Interviewer: What surface does this 78-residue minibinder cover on its target, a flavin reductase family protein from an Alphaproteobacteria bacterium?

The target sequence is MNFDPRAFRDCLSRFATGITVVTCKDAEGTPHGMTVNSFNSVSLDPPLILFSLARDARSLASFETATSYAVNVLSADQMDISQKFSSVGVEKWQDTSWSDGELGAPLLADVMATFECYPETTVDGGDHIIFIGRVEQCSQNEDAMPLLYYAGRYAELADN

The starting binder is GKPKRERFLAELKKDPKGRIIKRIYQIIVQIGDEDKAKAAAKGYLKNLSKIKKFKALSDEEIEKLADDLIELAREEMQ

Predicted complex (target, then binder):
């Protein structure tokens, strides 16, 4: 490896992001969800977004075979949701408020925004896979404040 | 080409649930094993049938559509 991995990760952490939980259902109807901070916009026409998942993620196969998925943009008071969906081996869904979206993917309650997607394509991203989704339906809560991630820590938007 | 498959995919573009059915077709081609592909297709069609804005599918309709998808996919599952 030509770069020090820790130094590279530290540099990456200087780009402040929101926090999302990406969600889908498998063929058995079982919900899956993963916290990611790799969400970004791609295109307005067609409406496209992306996120990337580590190739060793437990739910990777479920997203690779999803018929739809959703991006749930977390609000500032949802740090507990972010931590829950980052965890391995934890029951995530029993105590989480959610409902089926318009395309069947789970939508988490009280989030700042949702993007409900058909899978458009995937792209090899080294130790990650990039998912590009075509947005069919989106929504927002204009009153919500974002949950932010910066320098390896959760943060909040300053008041003005 | 493959005119039957192309007509099937073209007809799906006109149907609101057709994009999901097209995705199911793509998934079962990747699975390859016909028994596993049929089981997955039926599972995804059940999920589709639960989506409120789409017309529900009976068990018979799910079975028939899964069989149709497998037949169309068979050449690509090699």
């Amino acid at each position: 490896m030509n770069f020090d991995p820790r130094a590279f990760r530290d540099c990456l952490s200087r780009f402040a992001t929101g926090i999302t939980v990406v969600t889908c259902k498998d063929a058995e109807g079982t919900p899956h969800g993963m916290t990611v901070n790799s969400f970004n916009s791609v295109s307005l026409d067609p409406p496209l977004i992306l996120f990337s998942l580590a190739r060793d993620a437990r739910s990777l196969a479920s997203f690779e075979t999803a018929t739809s998925y959703a991006v749930n943009v977390l609000s500032a008071d949802q740090m507990d949701i972010s931590q829950k969906f980052s965890s391995v081996g934890v029951e995530k869904w029993q105590d989480t408020s959610w409902s089926d979206g318009e395309l069947g993917a789970p939508l988490l309650a009280d989030v700042m925004a949702t993007f409900e997607c058909y899978p458009e394509t995937t792209v090899d991203g080294g130790d990650h896979i990039i998912f590009i989704g075509r947005v069919e339906q989106c929504s927002q809560n204009e009153d919500a404040m974002p949950l932010l991630y910066y320098a390896g820590r959760y943060a909040e938007l300053a008041d003005n | 080409g493959k005119p039957k498959r192309e007509r099937f995919l073209a007809e799906l573009k006109k149907d609101p649930k057709g994009r999901i059915i097209k995705r199911i077709y793509q998934i079962i081609v990747q699975i390859g094993d016909e028994d596993k592909a049929k089981a997955a297709a039926k599972g995804y069609l059940k999920n589709l049938s639960k989506i409120k804005k789409f017309k529900a599918l009976s068990d018979e309709e799910i079975e028939k559509l899964a069989d149709d998808l497998i037949e169309l996919a068979r050449e690509e599952m090699q």

Designer: It covers a patch of strands, loops and a helix. The binder's second helix lies against target Glu64 to Thr67, Tyr118 and Pro119. Its third helix reaches target Asp26 and Ala27, and the following loop meets target Glu102 to Gly104. All structures and binding effects here are computed, and only experiments could confirm them.

Interviewer: How would the binder replacement p.Arg23Lys change the interaction?

Designer: It is predicted to weaken it. Arginine in the second helix hydrogen-bonds to the backbone of target Glu64 and Ala66. Lysine still rests against target Thr67 and Pro119 but loses those bonds, suggesting that arginine's branched hydrogen-bonding tip matters beyond its charge.

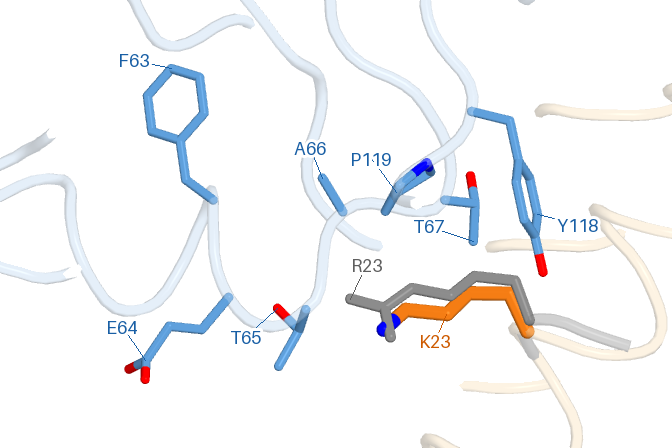
The site of p.Arg23Lys, with the old side chain gray, the new one orange, and target residues, including Glu64 and Ala66, blue. These views use one predicted model apiece and draw its polar contacts as dashes; only those that persist from model to model count as bonds in the text.

Interviewer: Does p.Ile27Val + p.Asn47Ser + p.Ile51Glu make this a better binder?

Designer: No, a far worse one, by prediction. In the incumbent, our best design so far, binder Ile27 touches target Thr65, Asn47 bonds to target Asp26's backbone, and Ile51 covers target Leu103 and Gly104. Shorter side chains and a charge facing leucine could all hurt, but no reliable complex emerges to distinguish them.

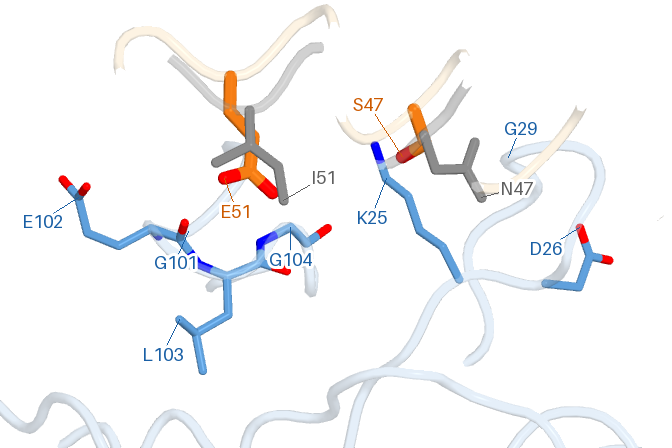
The sites of p.Ile51Glu + p.Asn47Ser, with target Asp26, Leu103 and Gly104.

Interviewer: Is the interaction likely to be reinforced by p.Ile20Glu + p.Ala40Leu + p.Ile51Tyr?

Designer: No, likely severely undermined, and the binder's placement becomes uncertain. Binder Ile20 normally sits against target Thr67 and Tyr118, where burying a charge could be costly. The design also adds bulk at Ala40, which grazes target Ala27, and at Ile51, so the blame stays undivided.

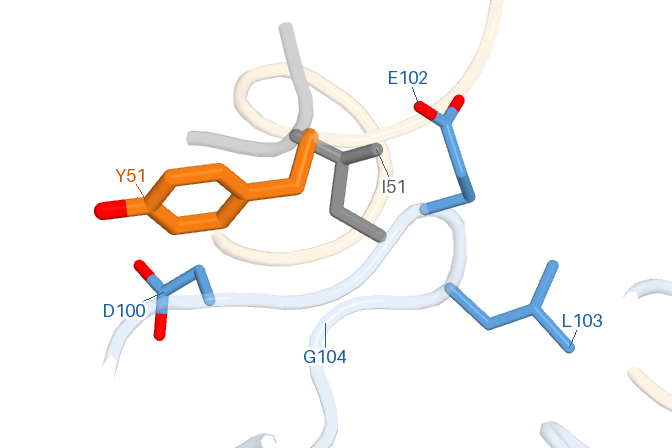
The p.Ile51Tyr side chain near target Leu103 and Gly104, with the variant laid onto the earlier design's pose.

Interviewer: Does p.Tyr44Arg + p.Asn47Met compromise recognition of the target?

Designer: Yes, predicted recognition suffers greatly, with no dependable docking. In the third helix, Tyr44 lies against target Ala27 and Thr67 and hydrogen-bonds to Thr65. Arginine gives up that ring, while methionine cannot reproduce Asn47's bond to target Asp26. Either could contribute.

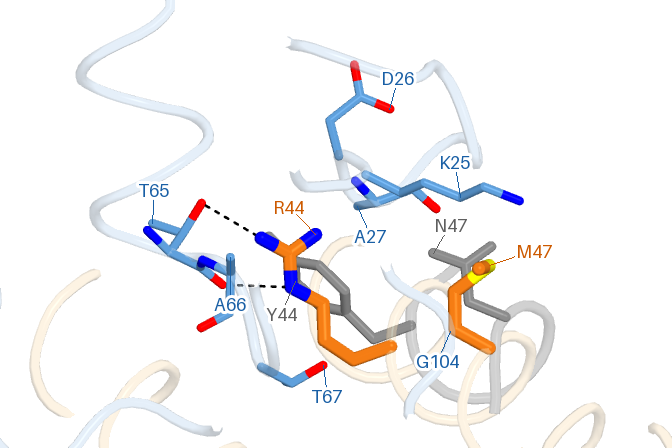
The sites of p.Tyr44Arg + p.Asn47Met, with target Asp26, Ala27, Thr65 and Thr67.

Interviewer: Is the p.Arg19Tyr + p.Arg23Asn + p.Ile24Thr variant worth pursuing for binding?

Designer: No, it is expected to bind far worse and finds no convincing position. Binder Arg19 leans on target Tyr118, close to the like-charged Arg134, and Ile24 skims target Thr67. Removing that repulsion might help, but asparagine is probably too short for Arg23's backbone bonds.

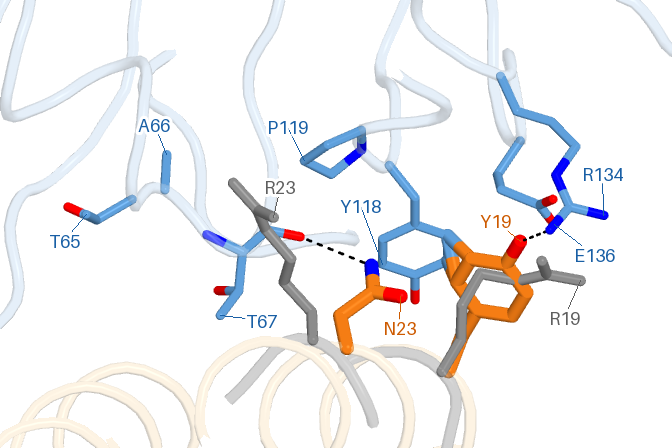
The sites of p.Arg23Asn + p.Arg19Tyr, with target Ala66, Tyr118 and Arg134.

Interviewer: Will the target be bound less tightly after p.Arg19Gln + p.Asn47Lys + p.Lys53Arg?

Designer: Yes, much less tightly, the prediction says. This alters the binder's contacts with target Tyr118, Asp26 and Glu102, respectively. Lysine near aspartate sounds attractive, but Asn47 holds the backbone there, not the acid. Without a trustworthy structure, the cause remains open.

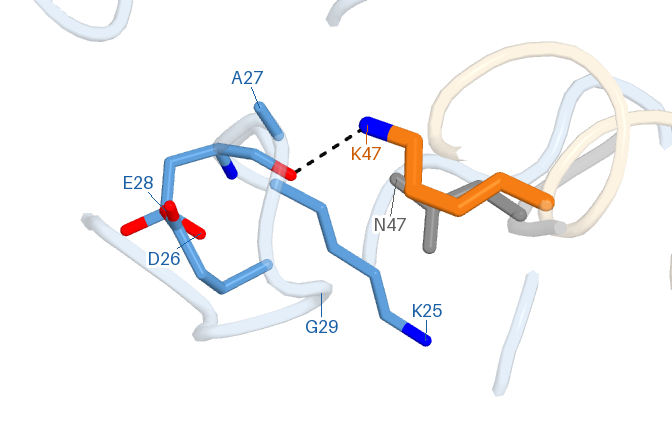
The site of p.Asn47Lys, with target Lys25 through Gly29.

Interviewer: How would p.Ile51Asn alone change the interaction?

Designer: It should weaken it, according to the model. This loop residue trades packing against target Leu103 and Gly104 for a hydrogen bond to target Glu102's backbone. Binder Tyr44 also gains contact with target Asp26, but apparently neither gain repays the lost nonpolar contact.

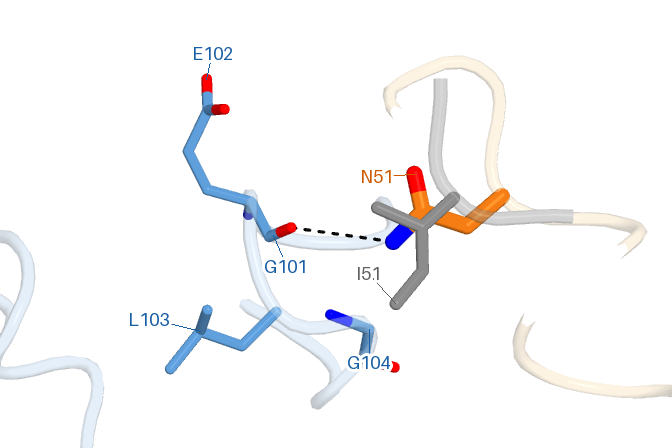
The site of p.Ile51Asn, with target Glu102, Leu103 and Gly104.

Interviewer: Does p.Tyr44Phe + p.Ile51Leu make it a better binder?

Designer: Yes, in the prediction it does, and this becomes the incumbent. Phenylalanine forfeits the hydrogen bonds to target Thr65 but fits against Asp26 as well as Ala27 and Thr67. Leucine still covers target Leu103 and Gly104, and binder Lys53 gains a salt bridge with target Glu136. The hydroxyl seems dispensable, though neither replacement can claim the gain alone.

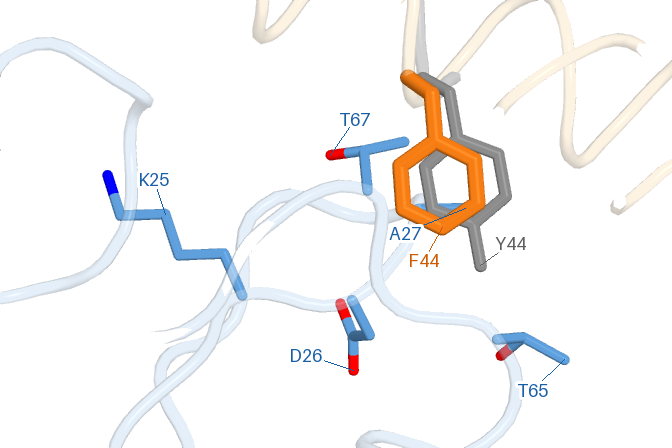
The site of p.Tyr44Phe, with target Asp26, Ala27, Thr65 and Thr67.

Interviewer: Is the interaction likely to be reinforced by p.Lys17Gln + p.Lys22Tyr + p.Asn47Gln?

Designer: Yes, likely reinforced, and all three carry forward. Gln47, slightly longer than asparagine, hydrogen-bonds to the backbone of target Ala27 as well as Asp26. Binder positions 17 and 22, in the second helix, make no lasting target contact before or after. The extra bond is a plausible explanation, but indirect help from the others remains possible.

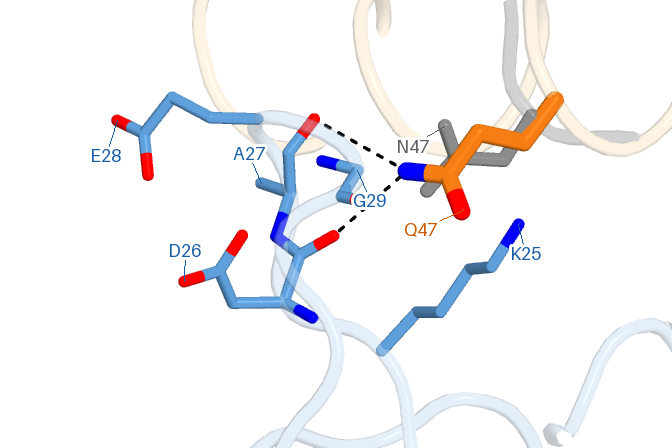
The site of p.Asn47Gln, with target Asp26 and Ala27.

Interviewer: Does p.Leu51Lys compromise recognition?

Designer: Yes, modelled recognition is compromised. Lysine bonds to target Gly101's backbone but abandons Leu103 and Gly104. As with asparagine here, a polar bond seems a poor exchange for hydrophobic packing.

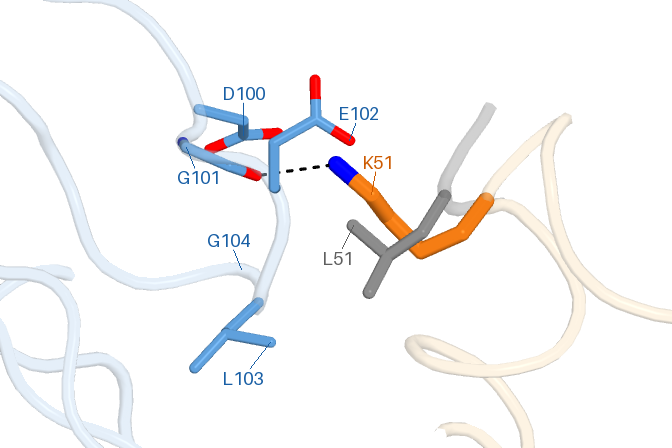
The site of p.Leu51Lys, with target Gly101, Leu103 and Gly104.

Interviewer: Is p.Arg23Gln + p.Leu51Asn worth pursuing for binding?

Designer: No, predicted binding is far worse, with no credible arrangement of the complex. The design removes both the arginine that grips the backbone of target Glu64 and Ala66 and the leucine covering target Leu103. Changing either position alone was already unfavorable, so the losses may compound.

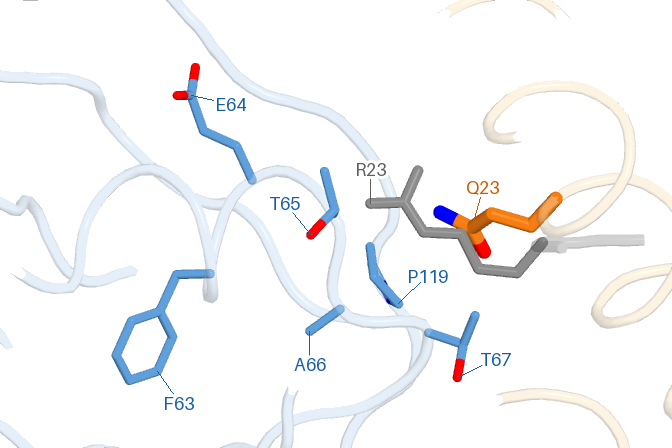
The site of p.Arg23Gln, with target Glu64, Ala66, Thr67 and Pro119.

Interviewer: Will the target be bound less tightly after p.Gln30Tyr + p.Phe44Met?

Designer: Yes, a looser hold is predicted. In the second helix, Gln30's bond to target Glu64's backbone gives way to tyrosine resting on Thr65. Methionine keeps target Ala27 and Thr67 but loses Asp26, perhaps because it lacks the ring's breadth. Either loss could matter.

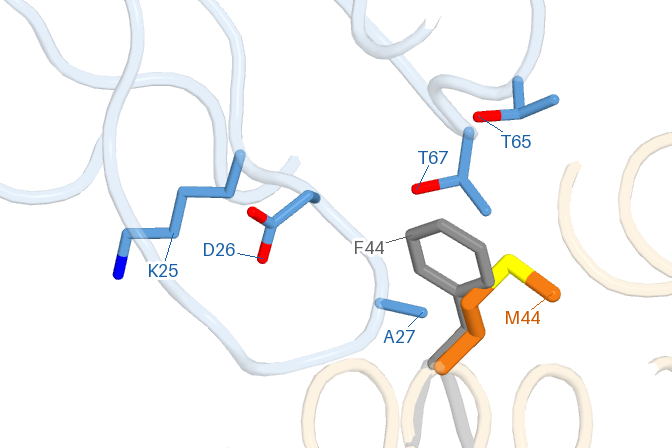
The site of p.Phe44Met, with target Asp26, Ala27 and Thr67.

Interviewer: How would p.Gln47Val change the interaction?

Designer: It would weaken it greatly, by prediction. Valine's side chain cannot hydrogen-bond to the backbone of target Asp26 and Ala27, and merely brushes Asp26 and Gly29. Binder Ile27 also loses target Thr67, and binder Gln30 its bond to target Glu64. That suggests Gln47 helps seat the wider interface.

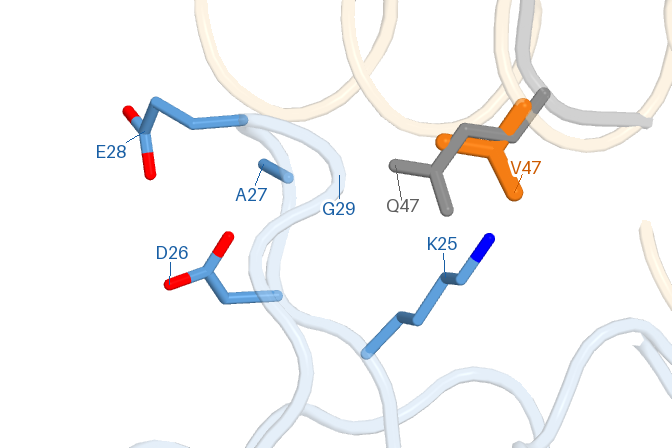
The site of p.Gln47Val, with target Asp26, Ala27 and Gly29.

Interviewer: Does p.Pro16Leu make it a better binder?

Designer: Yes, the computation favors it, making it the incumbent. Proline's backbone bond to target Tyr118 goes, and leucine packs against target Glu136. Binder Arg19 now makes a backbone bond to Tyr118, and Arg23 also leans on that tyrosine, although Ile27 loses target Thr67. The second helix may settle more favorably as a result.

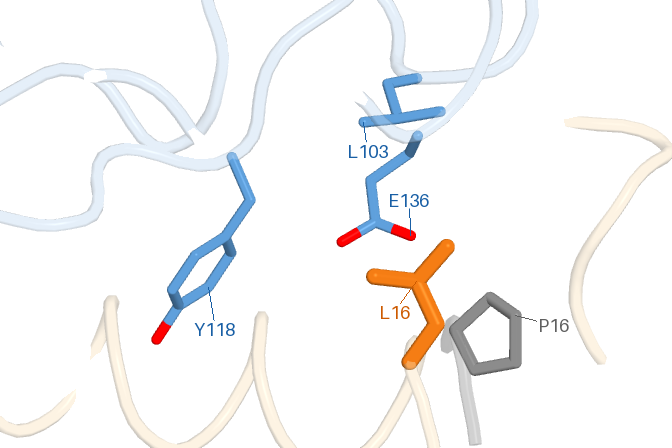
The site of p.Pro16Leu, with target Leu103, Tyr118 and Glu136.

Interviewer: Is the interaction likely to be reinforced by p.Phe44Arg + p.Leu51Arg + p.Phe54Ala?

Designer: No, likely badly undermined. Arg44 keeps the ring's partners and adds bonds to the backbone of target Lys25, Asp26 and Thr65. However, Arg51 loses target Gly104, and Ala54 loses a faint contact with target Glu102. Elsewhere, binder Arg23, Ile24 and Lys53 let go of target Pro119, Thr67 and Glu102, respectively. New hydrogen bonds apparently cannot offset that wider loosening.

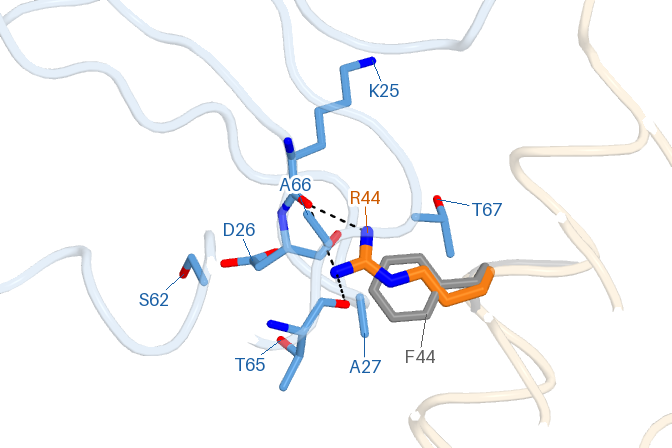
The site of p.Phe44Arg, with target Lys25, Asp26, Thr65 and Thr67.

Interviewer: Does p.Arg19Gln + p.Phe44Tyr + p.Leu51Tyr compromise recognition?

Designer: Yes, recognition is expected to decline. Gln19 turns repulsion from target Arg134 into a hydrogen bond but surrenders arginine's salt bridge with target Glu136. Both tyrosines preserve the packing, and Tyr44 adds bonds to target Ala27 and Thr65. Binder Lys53 loses its salt bridge with target Glu102, so lost charge pairing may outweigh the gains.

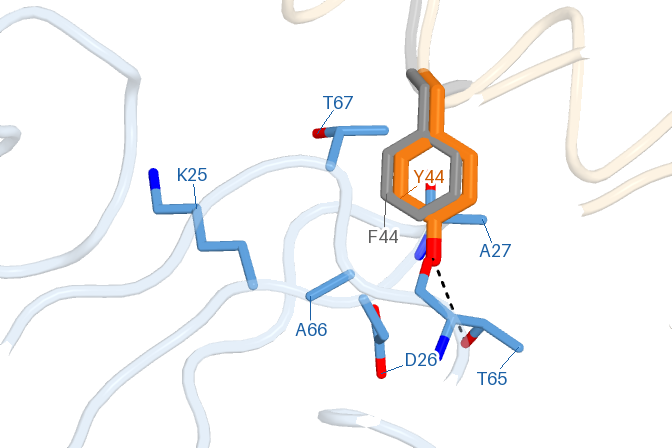
The site of p.Phe44Tyr, with target Asp26, Ala27, Thr65 and Thr67.

Interviewer: Is p.Leu16Ser + p.Tyr22Trp + p.Ala40Pro worth pursuing for binding?

Designer: No, it is modelled to bind worse. Serine replaces leucine's packing with hydrogen bonds to target Glu136 and, through backbone, Tyr118. Tryptophan loses Tyr22's light touch on target Tyr118. Pro40 still only grazes target Ala27, but proline could strain the third helix, so serine may not be responsible.

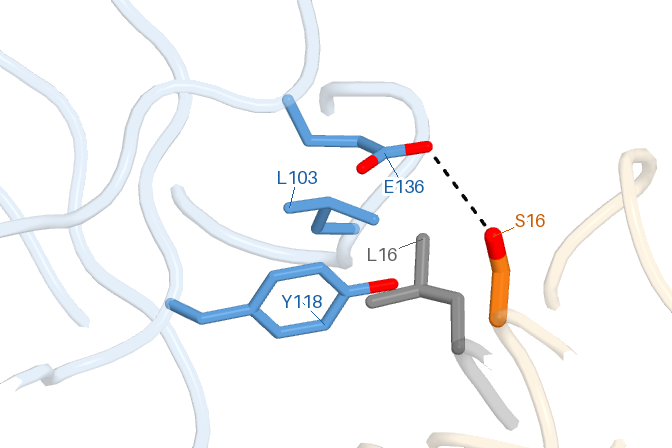
The site of p.Leu16Ser, with target Tyr118 and Glu136.

Interviewer: Will the target be bound less tightly after p.Ile28Val + p.Phe44Gln + p.Leu51Ser?

Designer: Yes, far less tightly in the prediction, which cannot place the binder reliably. Binder Ile28, in the second helix, has no persistent target contact. The likelier problem is turning both Phe44 and Leu51 polar, removing hydrophobic cover from target Ala27 and Leu103 together.

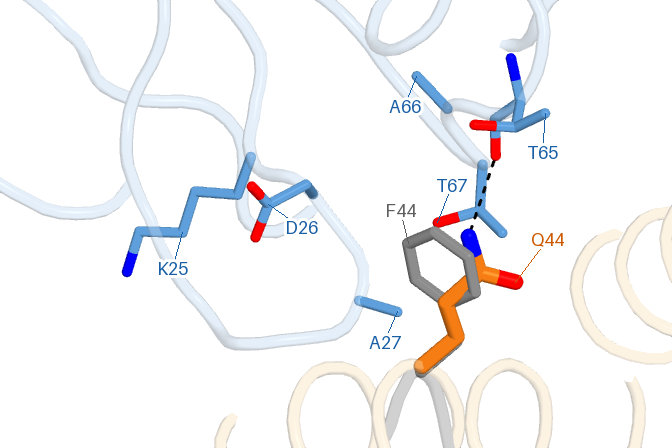
The site of p.Phe44Gln, with target Asp26, Ala27 and Thr67.

Interviewer: How would p.Leu16Lys + p.Gly43Arg + p.Phe44Gln change the interaction?

Designer: It is predicted to weaken it greatly. Lys16 leaves target Glu136 for a salt bridge with Glu102 and a bond to Gln137. Where glycine hardly met target Ala27, Arg43 bonds to its backbone and pairs with Glu28. Gln44 loses target Asp26 but bonds to Thr65's backbone. Lost packing may contribute, but these contacts do not explain so large a drop.

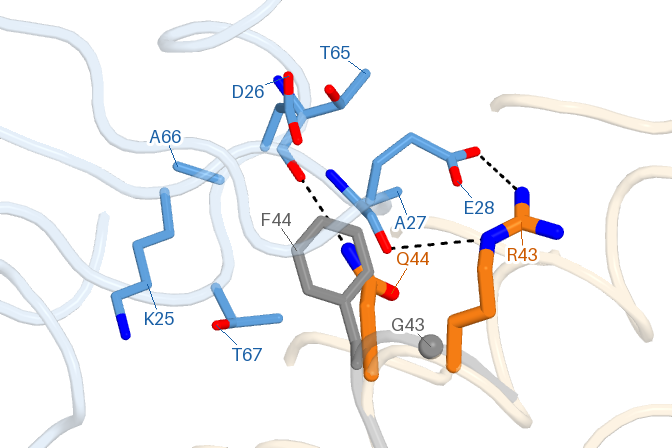
The sites of p.Phe44Gln + p.Gly43Arg, with target Ala27, Glu28, Thr65 and Thr67.

Interviewer: Which design comes out best overall?

Designer: The one carrying p.Pro16Leu + p.Lys17Gln + p.Lys22Tyr + p.Tyr44Phe + p.Asn47Gln + p.Ile51Leu. It is predicted to bind far better than the start, with a confidently modelled interface.

Its sequence is GKPKRERFLAELKKDLQGRIIYRIYQIIVQIGDEDKAKAAAKGFLKQLSKLKKFKALSDEEIEKLADDLIELAREEMQ

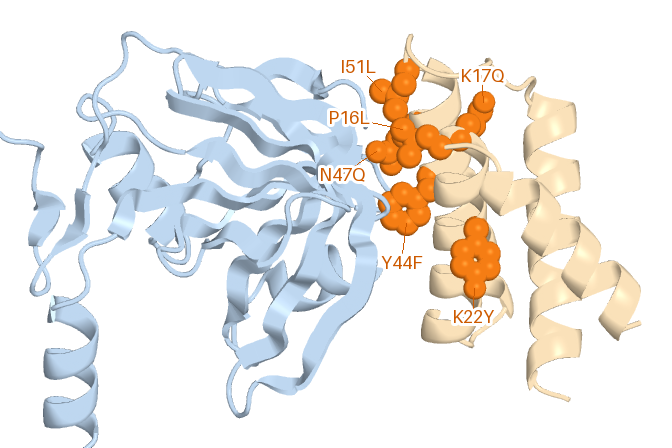
The whole final complex, with the target pale blue, the binder pale orange, and side chains that differ from the start as orange spheres.

Interviewer: What does this target want from a binder?

Designer: The predictions favor hydrogen bonds to its backbone, surrounded by nonpolar packing. The clearest evidence supports binder Arg23 for target Glu64 and Ala66, Gln47 for target Asp26 and Ala27, Leu16 against target Glu136, and an aliphatic residue such as Leu51 over target Leu103 and Gly104.

Combined replacements suggest keeping an aromatic ring at binder position 44, Gln30's bond to target Glu64, and the salt bridges from Arg19 and Lys53 to target Glu136 and Glu102. Binder Ile20, Ile24 and Ile27 complete the packing against target Tyr118, Thr67 and Thr65.

The predictions disfavor lysine at binder position 23, valine at 47, and polar or charged side chains at 51 and probably 44. Above all, they discourage giving up nonpolar packing just to add a hydrogen bond.